# A nanobody against an ERCC4 domain-containing protein

The target is an ERCC4 domain-containing protein from Patescibacteria bacterium.

Target sequence: MKIKLNDPKIGTQPKFEHSFPDGFVLVIDTRENDALFKRPLKGLVTVRNTLATGDYSVRGFENRIAVERKNLSDLLSSLGGNRDRFKKELEKLKEYERKWIFVEATHQEALSYQEYSLMHPNAVRQSIVSIEIRLGIPFYFQPDRRQMERHLIDLFVKYYKVKREG

Starting nanobody, numbered sequentially like the target: QVQLVESGGGLVRTGGSLRLSCAASGSDFGIFYTKWYRQAPGLQREWIATIDRFGGTEYASSVEGRFTGSRENEETVYLYLNNLEPEDTAVYYCEVTEWWTDETYWGQGTQVTVSS

Structure prediction before any mutation:
Amino acid sequence: MKIKLNDPKIGTQPKFEHSFPDGFVLVIDTRENDALFKRPLKGLVTVRNTLATGDYSVRGFENRIAVERKNLSDLLSSLGGNRDRFKKELEKLKEYERKWIFVEATHQEALSYQEYSLMHPNAVRQSIVSIEIRLGIPFYFQPDRRQMERHLIDLFVKYYKVKREG
Amino acid sequence: QVQLVESGGGLVRTGGSLRLSCAASGSDFGIFYTKWYRQAPGLQREWIATIDRFGGTEYASSVEGRFTGSRENEETVYLYLNNLEPEDTAVYYCEVTEWWTDETYWGQGTQVTVSS
């Protein structure tokens, strides 16, 4: 089959399709404001519960897998004026088997001068790299919430399946 | 390991100006803030300025209005010394605080001498 440049499928995002394993429950931290998954996904079971750290986890694995979500402003303030709070969060998160910081921005946006922040872009770049290498906490940059939701679910469902196989 | 180098000191006449430099390299997580101190012979080290990660500044009253700190980039901070007086004669030190560890590092100092 040949793909044409004007094919309706070219440039569109794939449908968000998931078959959820029996017993899979997404945990959303009670303090998560403006949470992901505002539109329910068919078959996805969610609960609100207080997490030790992070904003999202999997029931039964709340101390082993976590995602922390930040918008760009939150990331920049965490690297500067809100450092002490962020360090306490990172101290907990680094001990997780699987962990991520999800950022609602592109990587390029995070490395650019911001109108309300004078933090040098190289300081941001080095902090991101150091957090990943020294603490084992990778970043995922995605400005599109639907794509962020998809990636989060893909990670969590795969983790859940892998843990049930062992 | 953070490596810290002060420079820019020297001999200057009363009313003159100097630019001091504090260059910090080797930080894993970056510098949280840089503080400037000075020490005249026989006296205790005196805090004179703080430059934070966002370029915000705070000054001791003895130098406010005459000294200006600025962040050039993630490694380098300047301290501009204007309208210098003989009482400003001292060894000037910078101290940096690493973002993650809270460890502080000191330079070896740079001499500023203000002649009449």

Every structure and outcome here is a computer prediction, and none has been confirmed by experiment.

## Mutant 1

Q: Would Arg53→Tyr with Asp102→Glu be a step backward from the starting nanobody, our initial template?

A: Yes, predicted binding worsens sharply, and no reliable pose emerges. In the template, CDR2's Arg53 hydrogen-bonds to target Ser127 and the Leu79 backbone and rests against Met119. CDR3's Asp102 forms salt bridges with target Arg83 and Lys87. Tyrosine lacks arginine's flexible reach and glutamate lengthens the acid, so either could be responsible.

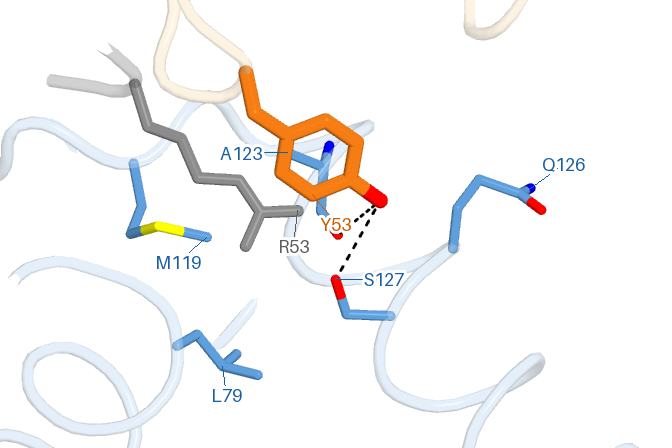
Arg53→Tyr near target Leu79, Met119 and Ser127, with the old side chain gray, the new one orange and target residues blue. Here and below, any dashes link polar atoms that lie close in one sampled model; only those that persist from model to model count as bonds in the text.

## Mutant 2

Q: Give me a call on Phe32→Gly with Arg53→Ser: keep, cut, or indifferent?

A: Cut; predicted binding falls steeply and the pose is uncertain. Glycine removes the CDR1 ring lying against target Arg83, while serine is probably too short for Arg53's hydrogen bonds. The two effects cannot be separated.

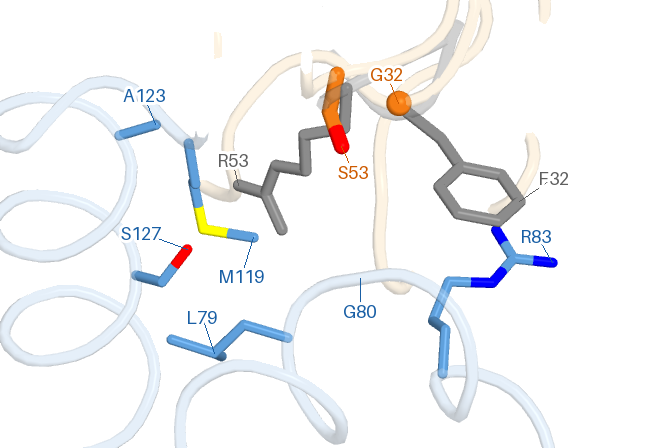
Phe32→Gly and Arg53→Ser laid onto the template's pose, near target Leu79, Arg83, Met119 and Ser127.

## Mutant 3

Q: Is Phe29→Ile something I'd regret ordering?

A: Probably; predicted binding gets worse, with no dependable pose. Phe29, in CDR1, lies against Ser130, Ile131 and Arg134 on a target helix, and its backbone hydrogen-bonds to Ser127. Isoleucine is also hydrophobic, but may cover too little of that surface.

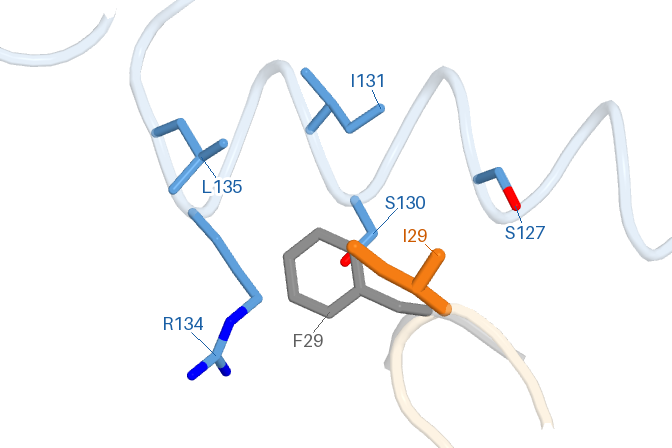
Phe29→Ile near target Ser127, Ser130, Ile131 and Arg134.

## Mutant 4

Q: Would Phe29→Arg set the binder back?

A: Yes, a long way in the prediction, and the nanobody cannot be placed with confidence. A positive charge likely suits neither the target's hydrophobic Ile131 nor its positive Arg134.

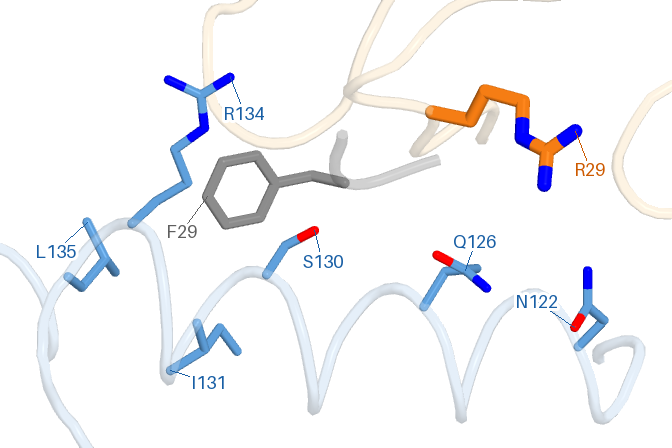
Phe29→Arg laid onto the template's pose, near target Ser130, Ile131 and Arg134.

## Mutant 5

Q: What's the call on Ser27→Ala with Phe54→Trp: keep, cut, or indifferent?

A: Keep; predicted binding improves, and both edits enter the template. CDR1 position 27 has no stable target contact either way. In CDR2, Phe54 touches target Gly80 and Met119, whereas Trp54 covers Gly80 and Gly81. Glycines leave backbone exposed, which may suit a broad ring, though neither edit is tested alone.

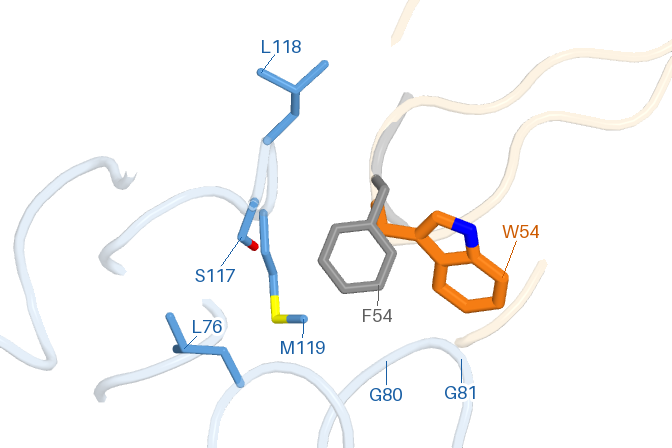
Phe54→Trp near target Gly80, Gly81 and Met119.

## Mutant 6

Q: Would I regret ordering Phe32→Tyr with Trp100→Leu?

A: Probably; predicted binding is much worse and the pose is unresolved. Tyrosine adds a hydroxyl to the ring beside target Arg83. CDR3's Trp100 spans target Lys87, Leu90, Glu91 and Leu135, with a backbone hydrogen bond to Lys87. Leucine may be too small for that patch, but this pair alone cannot assign blame.

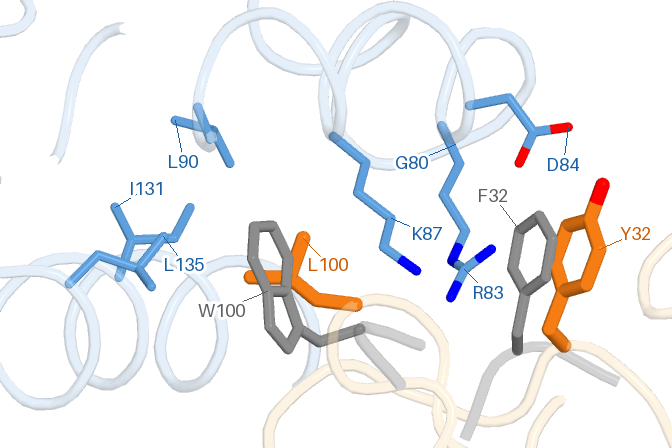
Phe32→Tyr and Trp100→Leu near target Arg83, Lys87, Leu90 and Leu135.

## Mutant 7

Q: Would Phe32→Tyr alone be a step backward?

A: No, a predicted step forward, and it joins the template. The ring stays against target Arg83 and gains a hydrogen bond to the Gly80 backbone, plausibly through its hydroxyl. This points to Trp100→Leu as the damaging edit in mutant 6.

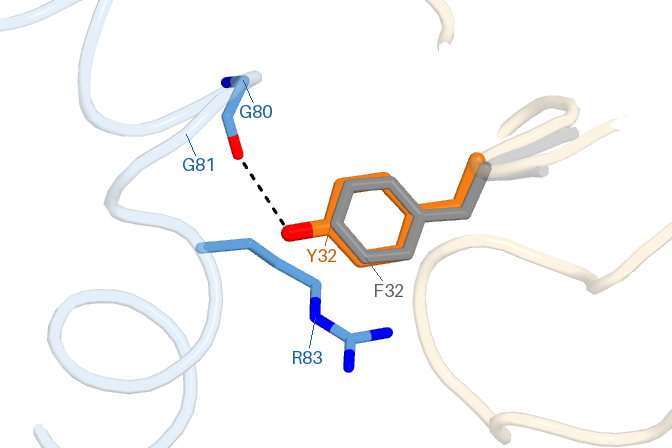
Phe32→Tyr near target Gly80, Gly81 and Arg83.

## Mutant 8

Q: Keep, cut, or indifferent on Phe29→Ile in this template?

A: Cut; predicted binding drops sharply. Phe29 here reaches target Ser130, Ile131, Arg134 and Leu135. Isoleucine keeps the first two and adds packing and a backbone hydrogen bond with Ser127, but misses Arg134 and Leu135. The binder's framework Glu74 also stops packing against target Asn122. The ring's reach along the helix seems to matter.

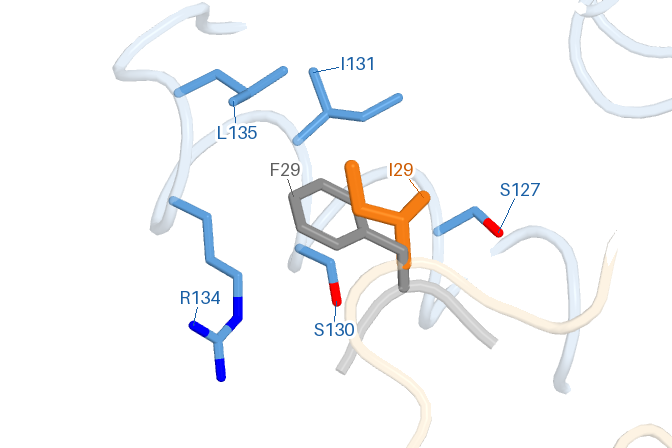
Phe29→Ile near target Ser127, Ser130, Ile131, Arg134 and Leu135.

## Mutant 9

Q: Is Gly30→Leu an order I'd regret?

A: Probably; predicted binding is far weaker. Gly30, in CDR1, has no lasting contact, while leucine meets target Gln126. The binder's Asp28 rearranges its hydrogen bonds to target Ser130 and Arg134, and its Glu72 gains a backbone hydrogen bond to target His120. However, binder Phe29 comes away from Ser130 and Ile131, suggesting that the added bulk displaces the loop.

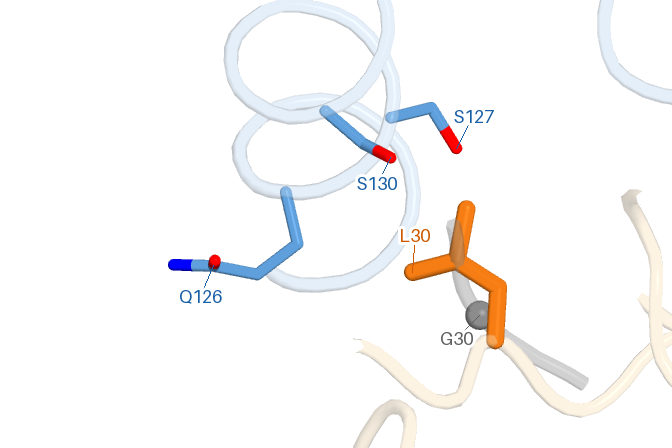
Gly30→Leu near target Gln126, Ser127 and Ser130.

## Mutant 10

Q: Would Asp28→Phe with Trp99→Val be a step backward?

A: Yes, a large predicted one, leaving no trustworthy pose. Phenylalanine cannot make Asp28's salt bridge with target Arg134. CDR3's Trp99 nestles against target Leu79, Arg83, Phe86 and Leu90 and hydrogen-bonds to the Leu79 backbone; valine has neither its area nor its ring NH. Either loss might suffice.

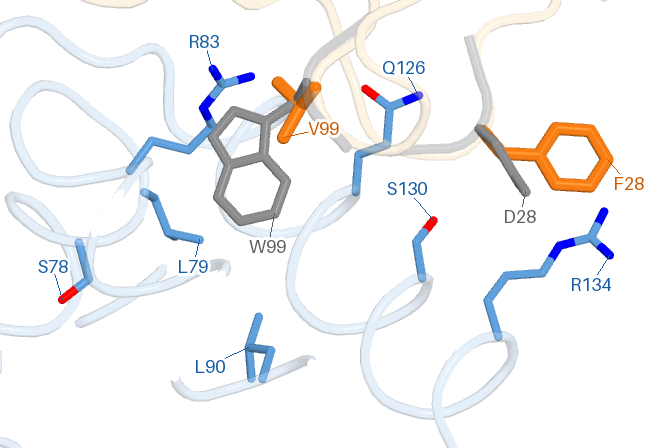
Asp28→Phe and Trp99→Val laid onto the template's pose, near target Leu79, Arg83, Leu90 and Arg134.

## Mutant 11

Q: Your call on Gly55→Leu: keep, cut, or indifferent?

A: Cut; predicted binding worsens greatly. Both residues only graze target Leu118 from CDR2. Binder Trp54 picks up target Ser77 and Ser117, and binder Trp99 picks up Lys87, while framework Asn73 leaves target His120. These shifts do not clearly explain the drop; the loop may need glycine's backbone freedom.

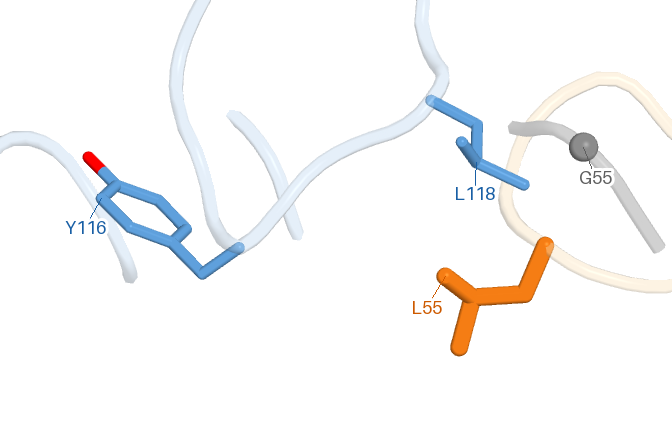
Gly55→Leu near target Tyr116 and Leu118.

## Mutant 12

Q: Would I be sorry to order Ala27→Ser with Glu58→Lys?

A: Probably; predicted binding is much poorer. One edit restores the starting serine and the other reverses a CDR2 charge. Neither position holds a consistent target contact before or after, so contacts leave this unexplained.

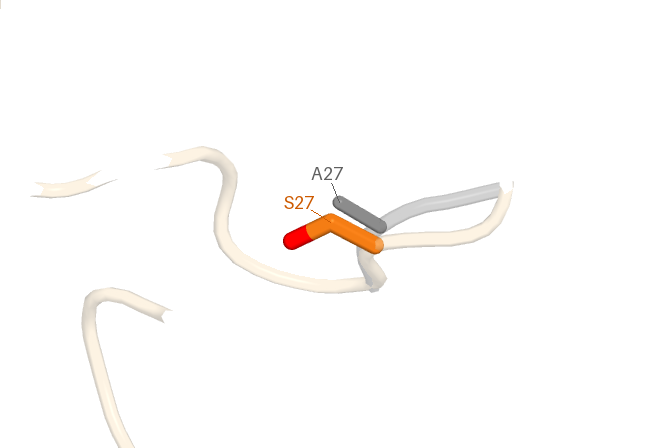
Ala27→Ser, with no target residue close enough to draw.

## Mutant 13

Q: Would Tyr32→Trp move the binder backward?

A: Yes, predicted binding declines steeply. Tryptophan touches target Gly80 and Arg83 but gives up the hydrogen bond to Gly80, and binder Trp99 loses target Leu90. Phenylalanine also lacked that bond, so the larger ring's bulk may add to the cost.

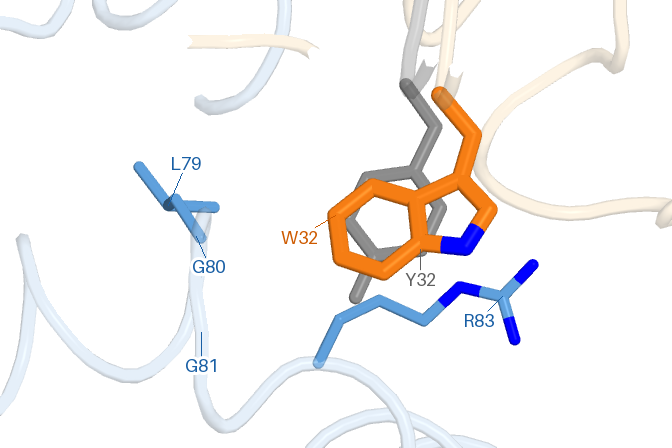
Tyr32→Trp near target Gly80 and Arg83.

## Mutant 14

Q: Give me a call on Asp102→Gly: keep, cut, or indifferent?

A: Cut; predicted binding worsens. The salt bridges to target Arg83 and Lys87 disappear, and glycine merely brushes Arg83. Binder Trp100 gains a backbone hydrogen bond to Arg83, apparently too little to replace the charge pairing.

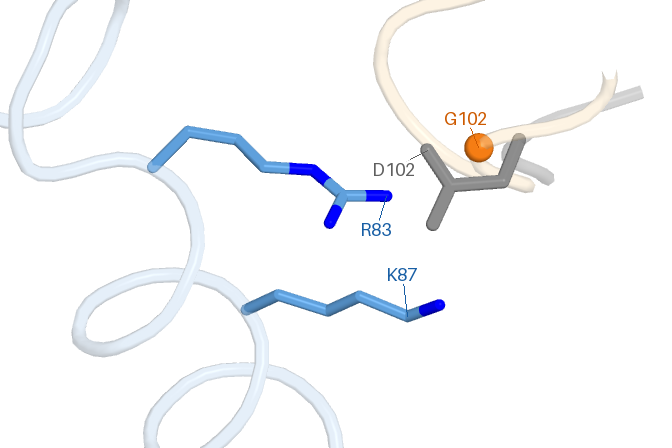
Asp102→Gly near target Arg83 and Lys87.

## Mutant 15

Q: Is Asp52→Ser something I'd regret ordering?

A: No, it improves predicted binding and becomes part of the template. Neither residue makes a persistent target contact, so the cause is unclear. Removing the charge might help CDR2 position its neighbouring Arg53 and Trp54.

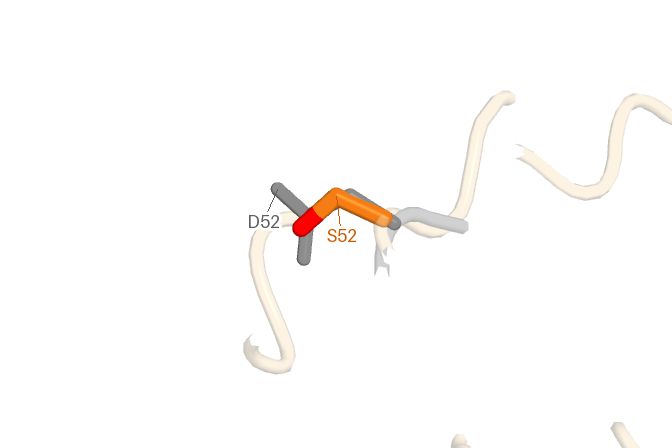
Asp52→Ser, with no target residue near enough to show.

## Mutant 16

Q: Would Gly30→Arg be a step backward?

A: Yes, predicted binding is far worse, and no convincing pose is found. Gly30 now just skims target Gln126. Since leucine also fares badly here, limited room or a need for glycine's flexibility is likelier than charge alone.

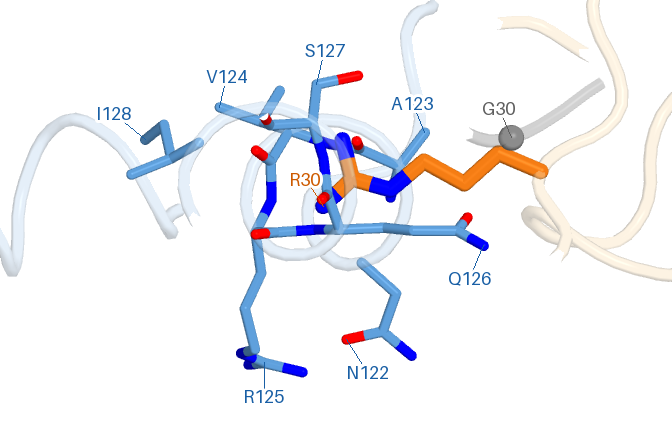
Gly30→Arg laid onto the template's pose, near target Ala123, Gln126 and Ser127.

## Mutant 17

Q: Keep, cut, or indifferent on Phe29→Tyr with Gly55→Phe?

A: Cut; predicted binding falls heavily and the pose is in doubt. Tyrosine may push a hydroxyl toward the target's hydrophobic Ile131 and Leu135. Phenylalanine adds bulk near target Leu118, where leucine already proved costly. Neither edit is isolated.

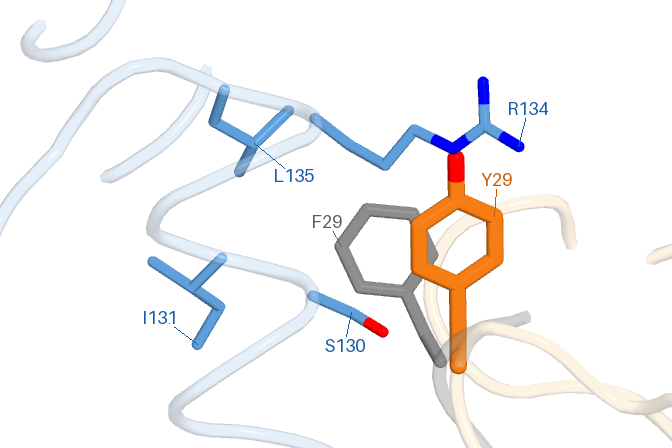
Phe29→Tyr laid onto the template's pose, near target Ser130, Ile131, Arg134 and Leu135.

## What this target wants

The best design is mutant 15, carrying Ser27→Ala, Phe32→Tyr, Asp52→Ser and Phe54→Trp. It is predicted to bind far better than the start, with a confidently modelled interface.

Final sequence: QVQLVESGGGLVRTGGSLRLSCAASGADFGIYYTKWYRQAPGLQREWIATISRWGGTEYASSVEGRFTGSRENEETVYLYLNNLEPEDTAVYYCEVTEWWTDETYWGQGTQVTVSS

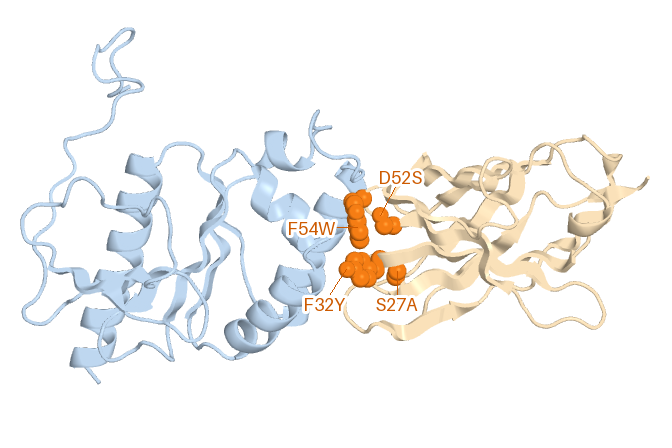
The whole final complex, with the target pale blue, the binder pale orange and side chains that differ from the start as orange spheres.

The predictions favor aromatic rings of the right size. Binder Phe29 covers target Ser130, Ile131, Arg134 and Leu135. Trp99 and Trp100 cover the surface from target Leu79 to Glu91, and Trp54 lies over Gly80, Gly81 and Met119. Beside target Arg83, tyrosine is preferred at binder position 32, although its hydrogen bond to Gly80 is absent from the final model.

They also favor keeping the polar partners: binder Asp102 for target Arg83 and Lys87, Asp28 for Arg134, and Arg53 for Ser127 and the Leu79 backbone. Framework Asn73 and Glu74 add contacts with target His120, Asn122 and Ala123, and serine beats aspartate at binder position 52. The evidence for Asp28, Arg53, Trp54 and Trp99 comes only from paired edits.

On the binder, the predictions argue against replacing Phe29, enlarging Gly30 or Gly55, putting tryptophan at 32, shrinking the CDR3 tryptophans, or removing the acid at 102.